Designing a minibinder for a beta-ketoacyl synthase domain protein

The target is a beta-ketoacyl synthase N-terminal domain-containing protein from Neisseriaceae. Its binding site combines an exposed strand, neighbouring helices and loops near both ends of the chain.

Target sequence: MLSASVSDTVFYLNAAHVYRAAADDTDAELRRRLKQQYDIDARRLSRFTQLVLLGALPLQNGLPPDTAVYLASPFSSPGKIIRLREKLHRDNLPSPLDFMANLHNAATFHLMQALGCHGSSVFAAADASHPARPLYPTLNHLLAHPEHSVLLGWAYEQQQPGESEGSLWWHLSCRPGGNDIACLRWANHTETTTAPPPAADGAFFDSALAFHRLAADHGLTLPSDGIFPALQIRPSAA

Starting binder, 79 residues: MEDYPPGFVRTHLIEFPKHRKKVEIEFTKLESGNVEVRLRAFKYDDSGAELIFFELFGNFDPEEADKIVDFIEEVKKLN

The predicted pose of the binder on its target:
């Protein structure tokens, strides 16, 4: 059983925003929106960074300067096996974190500059079938620093035709707000665990959006699977 | 990790045998006084090879870095 202080902590989804790029959203159109809406010169920013900014910047109001940013995306080659045994025998096989860190560091750097925030900057790699996994380290952050706010983003730039792309952002804290979307708490090991709904088809971003809609509209209980304890999410609409 | 000098490296291994998973966490103390954390979660395929299924990388303050280990160890007690 988790300790009483851990299991009694309530987390809040205080706000969320989604930027979902349209099929005709060229790099030039994204740059124009960033300049027009936020006075940001995006000429040197990658499309991925522009998608990250467009999703997160609507949440900038009221963020403390020590706000942390967590950014999640899929493994760069989810169909290719990343094996510890191969990496230990041959140091020239990169991990997903080594390859993706430069791309995500640039995106989170520009986001934190635009928000005026100087908290932690964290990258997570997760698969599309488990969109909630990046949430767990953010809740551990809030256990350590219950005074902080955390922005958690799921971001994806289209790699194949037909894939959804954009970014989804959650503002999380231990503080209830006036318009919270949901509350979250660690589930007790003695509670009946509800099976999660089926994951959305294929695409990382569609899976994140489906997870968000379930959390916001219906609630769910995520079962334990060892290193990820059970988590209860309940919408705040009563 | 507050009391360690810059350049210090510490590794934790936390096993979940009933779930056939493990977590490796590498801490590196930075010149800034913060801690760079590299966390890798592993599961095993049918051949017994280790597969990474979740990774975390970032800079944390020393108390938060310690809390990552403390939380995972507490979760392990549930299993």
């Amino acid at each position: 059983m988790l300790s009483a202080s851990v299991s009694d902590t309530v987390f809040y989804l205080n706000a969320a925003h989604v930027y979902r790029a349209a099929a005709d959203d060229t790099d030039a159109e994204l740059r124009r929106r960033l300049k027009q809406q936020y006075d940001i010169d995006a000429r040197r920013l990658s499309r991925f960074t522009q998608l990250v900014l467009l999703g997160a910047l609507p949440l900038q109001n009221g963020l403390p300067p020590d706000t942390a940013v967590y950014l999640a995306s899929p493994f760069s080659s989810p169909g290719k096996i990343i094996r510890l045994r191969e990496k230990l025998h041959r140091d020239n096989l990169p991990s997903p974190l080594d390859f993706m860190a430069n791309l995500h560091n640039a995106a989170t750097f520009h986001l934190m500059q635009a928000l005026g925030c100087h908290g932690s900057s964290v990258f997570a790699a997760a698969d599309a079938s488990h969109p909630a996994r990046p949430l767990y380290p953010t809740l551990n952050h809030l256990l350590a620093h219950p005074e902080h706010s955390v922005l958690l983003g799921w971001a994806y730039e289209q790699q194949q035709p037909g894939e959804s792309e954009g970014s989804l952002w959650w503002h999380l804290s231990c503080r209830p707000g006036g318009n919270d979307i949901a509350c979250l708490r660690w589930a007790n090991h003695t509670e009946t665990t509800t099976a999660p709904p089926p994951a959305a088809d294929g695409a990382f971003f569609d899976s994140a959006l489906a997870f968000h809609r379930l959390a916001a509209d219906h609630g769910l209980t995520l079962p334990s699977d060892g290193i990820f304890p059970a988590l209860q999410i309940r919408p705040s609409a009563a | 990790m507050e009391d360690y000098p810059p350049g210090f490296v510490r590794t934790h291994l936390i096993e979940f045998p009933k779930h056939r998973k493990k977590v490796e966490i590498e801490f590196t103390k930075l010149e800034s006084g913060n801690v760079e954390v590299r966390l890798r979660a592993f599961k095993y395929d049918d051949s017994g090879a280790e597969l990474i299924f979740f990774e975390l990388f970032g800079n944390f303050d020393p108390e938060e870095a310690d809390k990552i280990v403390d939380f995972i160890e507490e979760v392990k007690k549930l299993n």

All structures and outcomes here come from computer models, and none has been checked in the laboratory. Each design is built on and compared with the best so far, called the template. Binder residues are spelled out, while three-letter names such as Phe123 always belong to the target. At the start, the binder's fourth strand pairs with the target's Phe123 and Ala125, and its helix lies alongside.

Does a design with glycine 48 to glutamine, alanine 49 to glutamate, glutamate 55 to tryptophan and glutamate 64 to leucine at least match the template? No, it is predicted to fall far short. On the fourth strand, position 55 loses its backbone hydrogen bond to Ala125 and packs against Tyr136, Pro137 and Phe228 as the binder shifts. Tryptophan may be too bulky for the original pairing. In the helix, leucine 64 gives up a hydrogen bond to His141.

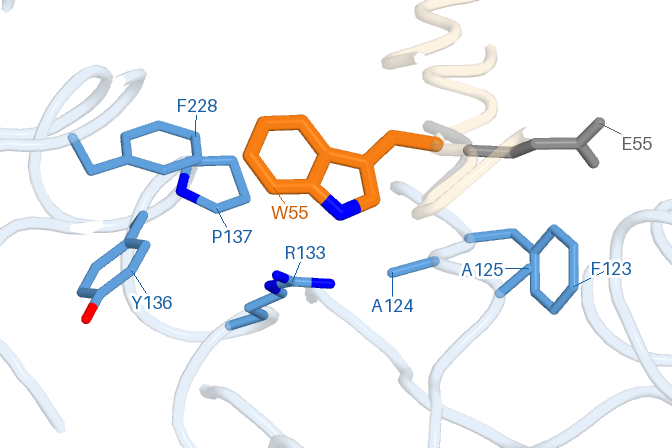
Glutamate 55 to tryptophan near Ala125, Tyr136, Pro137 and Phe228, with the old side chain gray, the new one orange and target residues blue. Here and below, any dashes link polar atoms that lie close in one sampled model; only those that persist from model to model count as bonds in the text.

Do phenylalanine 42 to glycine, glutamate 55 to arginine and leucine 56 to phenylalanine improve, impair or maintain binding? They likely impair it severely, and no reliable complex emerges. In the template, glutamate 55 packs against Phe75 and Leu97, and leucine 56 against Val122 and Pro137. Larger side chains may crowd the paired strands.

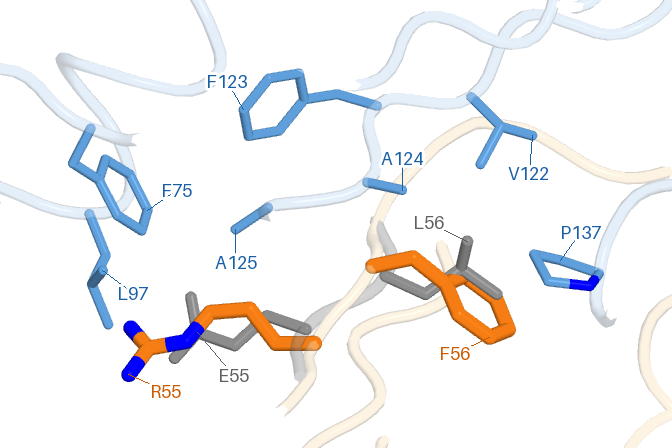
Glutamate 55 to arginine and leucine 56 to phenylalanine, with Phe75, Leu97, Val122 and Pro137.

How would valine 23 to lysine, phenylalanine 42 to tyrosine, aspartate 45 to asparagine and glutamate 74 to glutamine change engagement with the target? Predicted engagement weakens greatly, leaving the binder's placement uncertain. Lysine puts a charge where valine, on the second strand, touches the hydrophobic Ile227. Glutamine may also disturb the hydrogen bonds from the helix to Ser3.

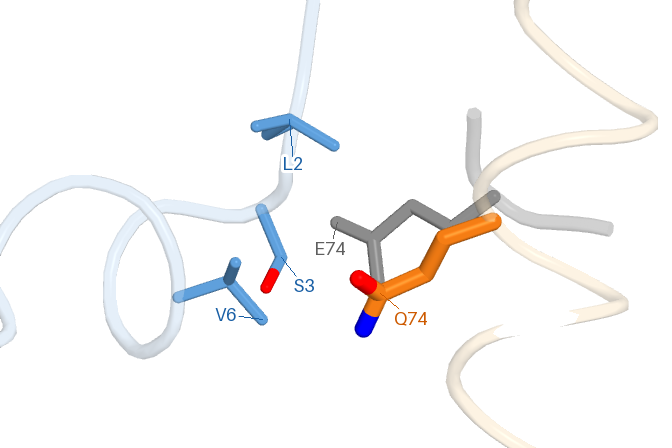
Glutamate 74 to glutamine, overlaid on the template's pose near Leu2, Ser3 and Val6.

Would a design with phenylalanine 42 to tyrosine, glutamate 55 to arginine and leucine 78 to valine outcompete the template? No, it would plausibly lose by a wide margin, and it finds no convincing pose. Arginine again occupies the pairing strand, making it a suspect, although valine also shortens a side chain that rests on Met1 and Leu2.

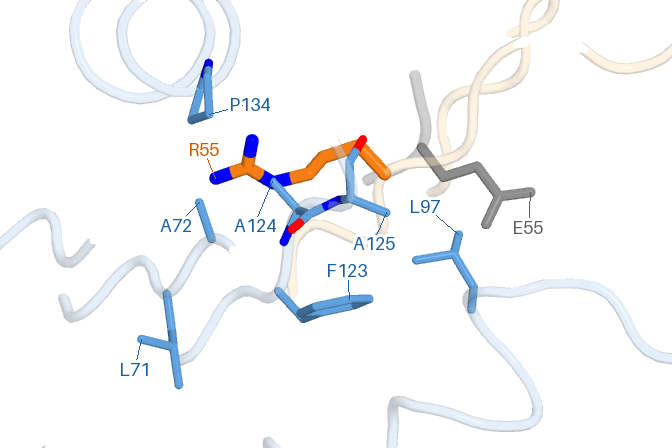
Glutamate 55 to arginine, overlaid on the template's pose near Leu97, Phe123 and Ala125.

Do arginine 40 to lysine, alanine 49 to valine, glutamate 50 to proline and aspartate 61 to glutamate leave the target bound more firmly? No, less firmly, the model predicts. The first three lose only glancing contacts, but position 61, in the loop before the helix, loses its hydrogen bond to His145. Proline could also distort the fourth strand.

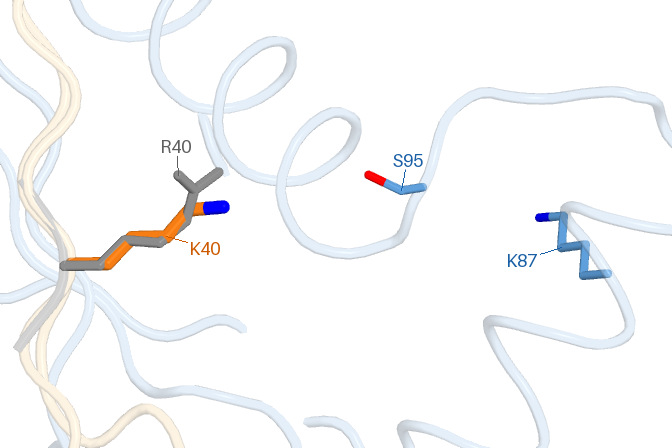
Arginine 40 to lysine, with Lys87 and Ser95.

With arginine 38 to histidine, alanine 49 to tyrosine and glutamate 74 to lysine, is the design as good as the template? No, it is predicted to be far weaker, with no dependable pose. Histidine is shorter and mostly neutral, so it probably cannot keep the third strand's salt bridge to Asp98. Lysine lacks the carboxylate that accepts hydrogen bonds from Ser3.

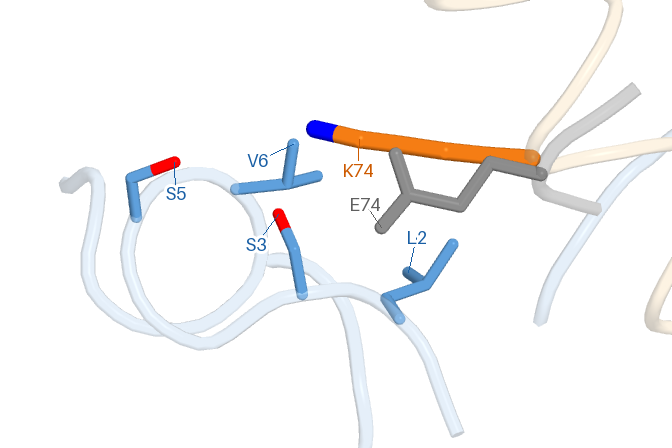
Glutamate 74 to lysine, overlaid on the template's pose near Leu2 and Ser3.

Is binding better, worse or unchanged with arginine 38 to lysine, phenylalanine 54 to glutamate, glutamate 55 to lysine and asparagine 79 to arginine? It is likely much worse, and the complex is poorly defined. Phenylalanine 54, on the pairing strand, fills a largely nonpolar pocket formed by Ala124, Ala126, Arg133, Pro134, Pro137 and Phe228. Burying a charge there is probably costly.

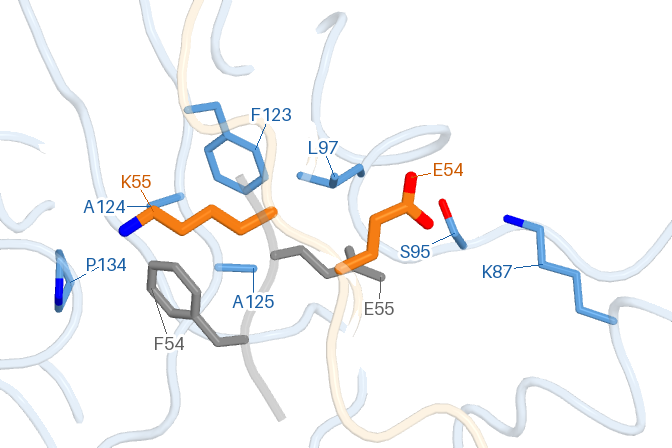
Phenylalanine 54 to glutamate and glutamate 55 to lysine, overlaid on the template's pose near Phe123, Ala124, Ala125 and Pro134.

What do phenylalanine 57 to tyrosine, lysine 67 to arginine and leucine 78 to glycine do to engagement? They are predicted to strengthen it, and this design becomes the template. Tyrosine keeps the backbone bond to Phe123 but loses packing on Leu97 and Ala101. In the helix, arginine still meets Ala144, while glycine only grazes Met1. These contacts do not explain the gain.

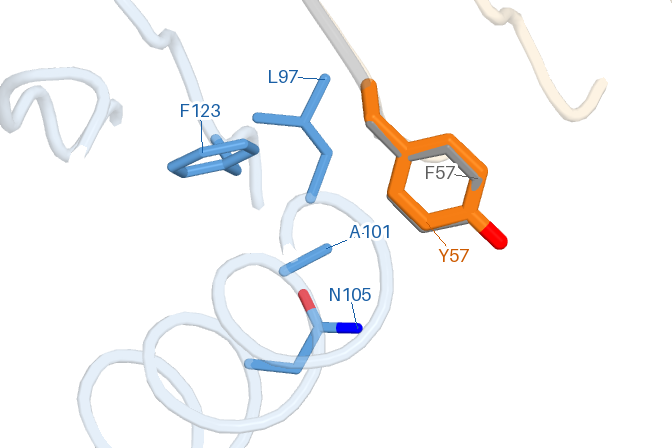
Phenylalanine 57 to tyrosine, with Leu97, Ala101, Asn105 and Phe123.

Could a design with asparagine 59 to phenylalanine, aspartate 61 to glutamate, glutamate 64 to isoleucine and valine 75 to tryptophan beat the new template? No, it would plausibly lose. Valine 75, late in the helix, fits against Ile227 and Pro229. Tryptophan also reaches Leu2, Asn188 and Phe228, but glutamate 74 stops packing on Leu2 and Ser3, and lysine 21 loses its salt bridge to Asp225. The large ring may displace useful neighbours.

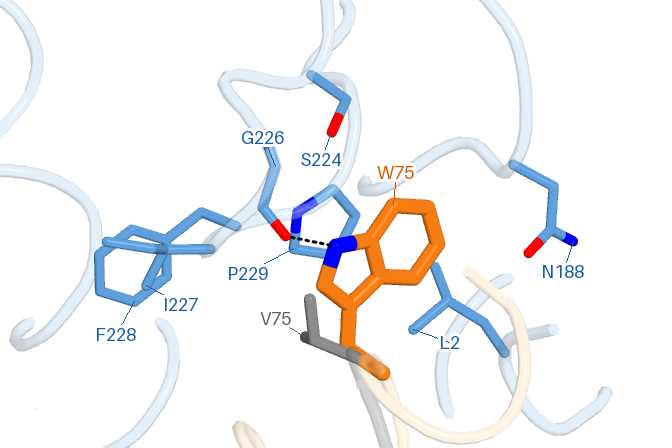
Valine 75 to tryptophan, with Leu2, Asn188, Ile227, Phe228 and Pro229.

Is the target held more firmly after phenylalanine 16 to tryptophan, lysine 21 to asparagine, arginine 38 to tyrosine and aspartate 61 to serine? No, the predicted hold is much looser. The salt bridges from position 21 to Asp225 and from 38 to Asp98 disappear, as does the bond from 61 to His145. The binder shifts, with tyrosine settling on Pro78 and Ile82, which suggests these polar contacts help position it.

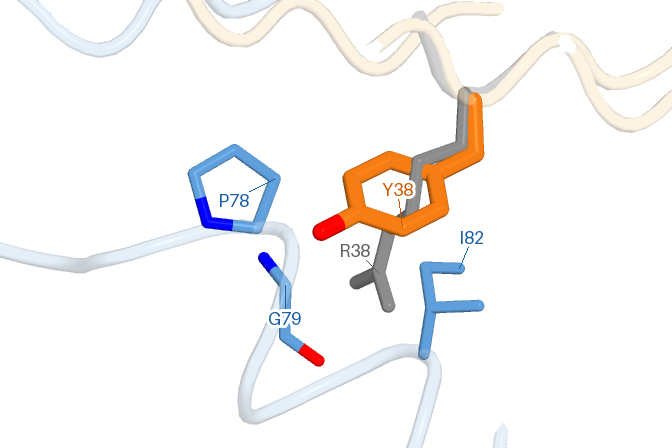
Arginine 38 to tyrosine near Pro78 and Ile82, with the template overlaid on the new pose.

Does a design with histidine 19 to glutamate, phenylalanine 54 to glutamate, glutamate 55 to lysine and glycine 58 to lysine measure up to the template? No, it falls far short in the model, without a credible pose. The charged pair at 54 and 55 recurs, and lysine 58 adds bulk where glycine skims Ser121 and Val122. All three could disrupt strand pairing.

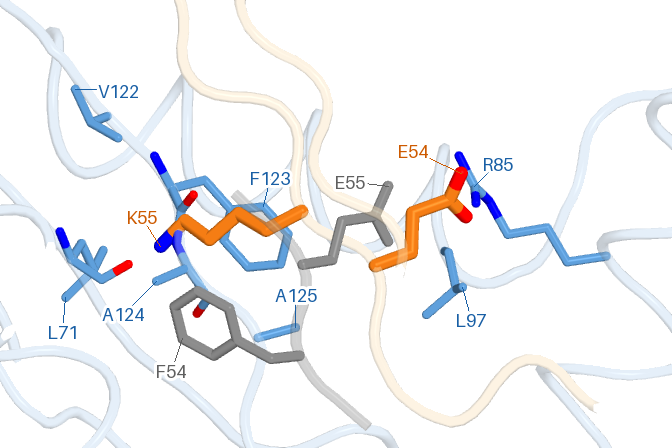
Glutamate 55 to lysine and phenylalanine 54 to glutamate, overlaid on the template's pose near Val122, Phe123, Ala124 and Ala125.

Do alanine 41 to valine, phenylalanine 54 to alanine, tyrosine 57 to leucine and glutamate 74 to lysine help, harm or preserve binding? They likely harm it badly, leaving no trustworthy complex. Alanine is too small to fill the pocket beside Pro137, and lysine again threatens the bonds to Ser3. Either could be responsible.

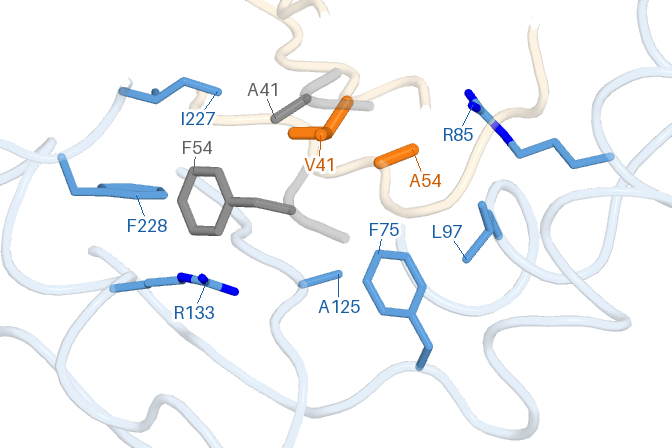
Phenylalanine 54 to alanine and alanine 41 to valine, overlaid on the template's pose near Ala125, Arg133, Ile227 and Phe228.

How does engagement respond to phenylalanine 53 to leucine, phenylalanine 54 to valine and glutamate 64 to leucine? It is predicted to weaken sharply. Leucine 53 no longer reaches Ile227, valine 54 retains only Phe228 from its pocket, and leucine 64 loses hydrogen bonds to Ser120 and His141. Hydrophobicity alone seems insufficient on this stretch of strand without the reach of the rings.

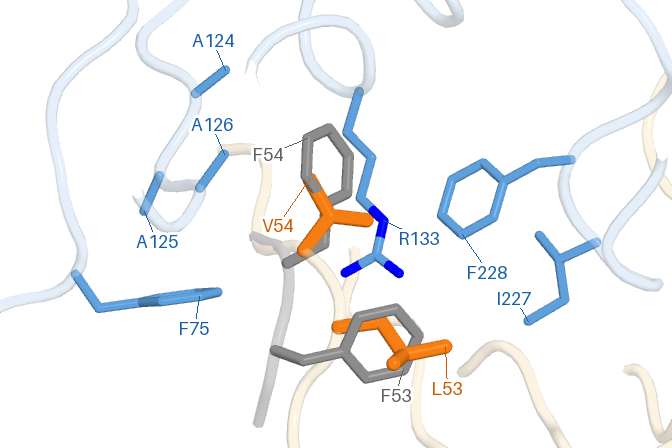
Phenylalanine 54 to valine and phenylalanine 53 to leucine, with Ala124, Ala126, Arg133, Ile227 and Phe228.

Would arginine 40 to aspartate, phenylalanine 42 to tyrosine, isoleucine 52 to tryptophan and glutamate 55 to glutamine let a design outcompete the template? No, it would plausibly lose. Position 40 gives up a salt bridge to Glu86. Yet tyrosine bonds to Arg85, tryptophan extends the fourth strand's packing to Pro78 and Ala125, and glutamine keeps the backbone pairing, so the contacts offer no clear explanation.

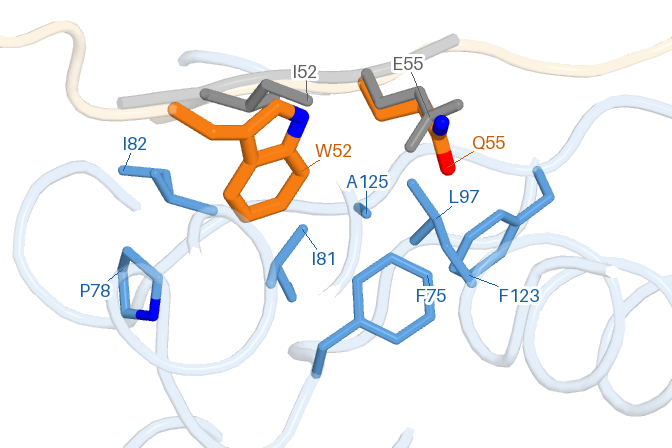
Isoleucine 52 to tryptophan and glutamate 55 to glutamine, with Phe75, Pro78, Ile82, Leu97 and Ala125.

Do phenylalanine 16 to asparagine, arginine 40 to lysine and glycine 58 to proline tighten the hold on the target? No, it is predicted to be far looser, with no settled pose. Asparagine removes the first strand's ring from Gly226 and Ile227. Proline, rigid and lacking a backbone amide hydrogen, probably suits the pairing strand poorly.

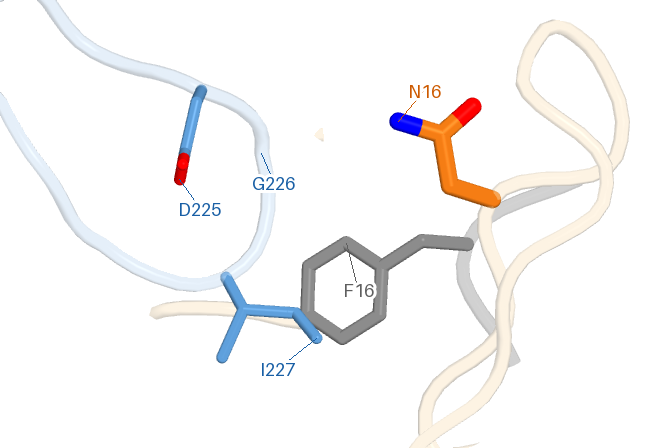
Phenylalanine 16 to asparagine, overlaid on the template's pose near Asp225, Gly226 and Ile227.

Is a design with arginine 40 to lysine, isoleucine 52 to proline, glutamate 64 to valine and glycine 78 to alanine at least the template's equal? Yes, it is predicted to surpass it, and becomes the template. Alanine packs on Met1 and may steady the helix. Valine rests on His141 without hydrogen bonds, while phenylalanine 60 gains Tyr70 and arginine 67 gains Leu143. Positions 40 and 52 shed contacts, which therefore appear dispensable. No single substitution can be credited, especially as other nonpolar residues at 64 accompany losses.

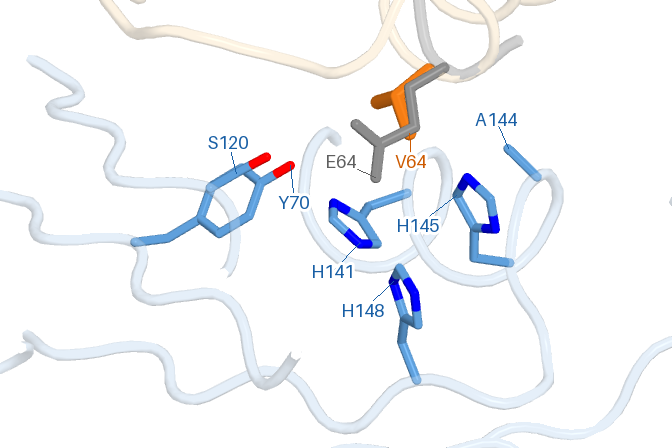
Glutamate 64 to valine, with Tyr70, Ser120, His141 and His145.

Do arginine 38 to lysine, aspartate 70 to glutamate and asparagine 79 to glutamine improve, impair or maintain binding? They likely maintain it, so the template stays. Lysine preserves the salt bridge to Asp98, the terminal glutamine still bonds to the backbone of Gly226, and position 70 makes no lasting contact either way.

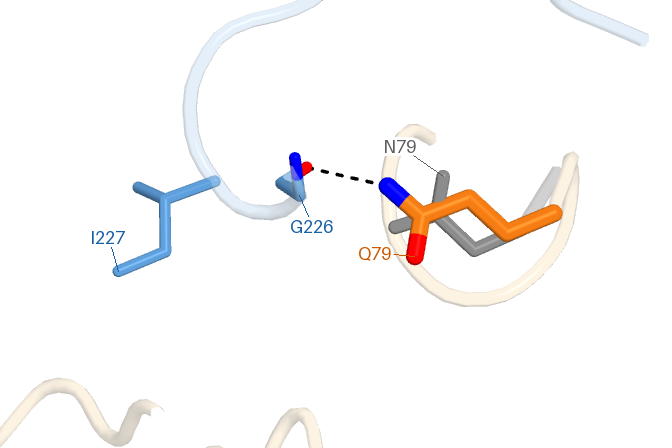
Asparagine 79 to glutamine, with Gly226 and Ile227.

The best design overall is thus the template carrying lysine 40, proline 52, tyrosine 57, valine 64, arginine 67 and alanine 78. It is predicted to bind better than the starting design, through a confidently modelled interface.

Final sequence: MEDYPPGFVRTHLIEFPKHRKKVEIEFTKLESGNVEVRLKAFKYDDSGAELPFFELYGNFDPEVADRIVDFIEEVKKAN

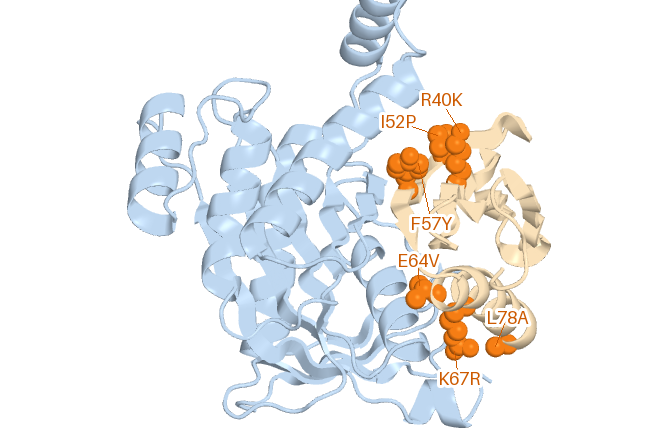
The final complex, with the target pale blue, the binder pale orange and side chains that differ from the start as orange spheres.

Although substitutions are only tried in groups, the predictions favor a consistent arrangement. Positions 55 and 57 pair with the target's Ala125 and Phe123, supported by phenylalanines at 53 and 54 and leucine at 56. Every design that replaces phenylalanine 54 or glutamate 55 fares worse. Phenylalanine 16 and valines 23 and 75 cover Ile227, while phenylalanine 71 packs against Leu143, Trp186 and Pro229.

Around this core, the models favor a positive side chain at 38 for Asp98, lysine 21 for Asp225, aspartate 61 for His145 and glutamate 74 for Ser3. Positions 40, 52, 64 and 78 can afford to lose contacts. The predictions argue against small or charged residues at 54, bulky or positive ones at 55, lysine or proline at 58, and adding large rings merely to touch more of the target.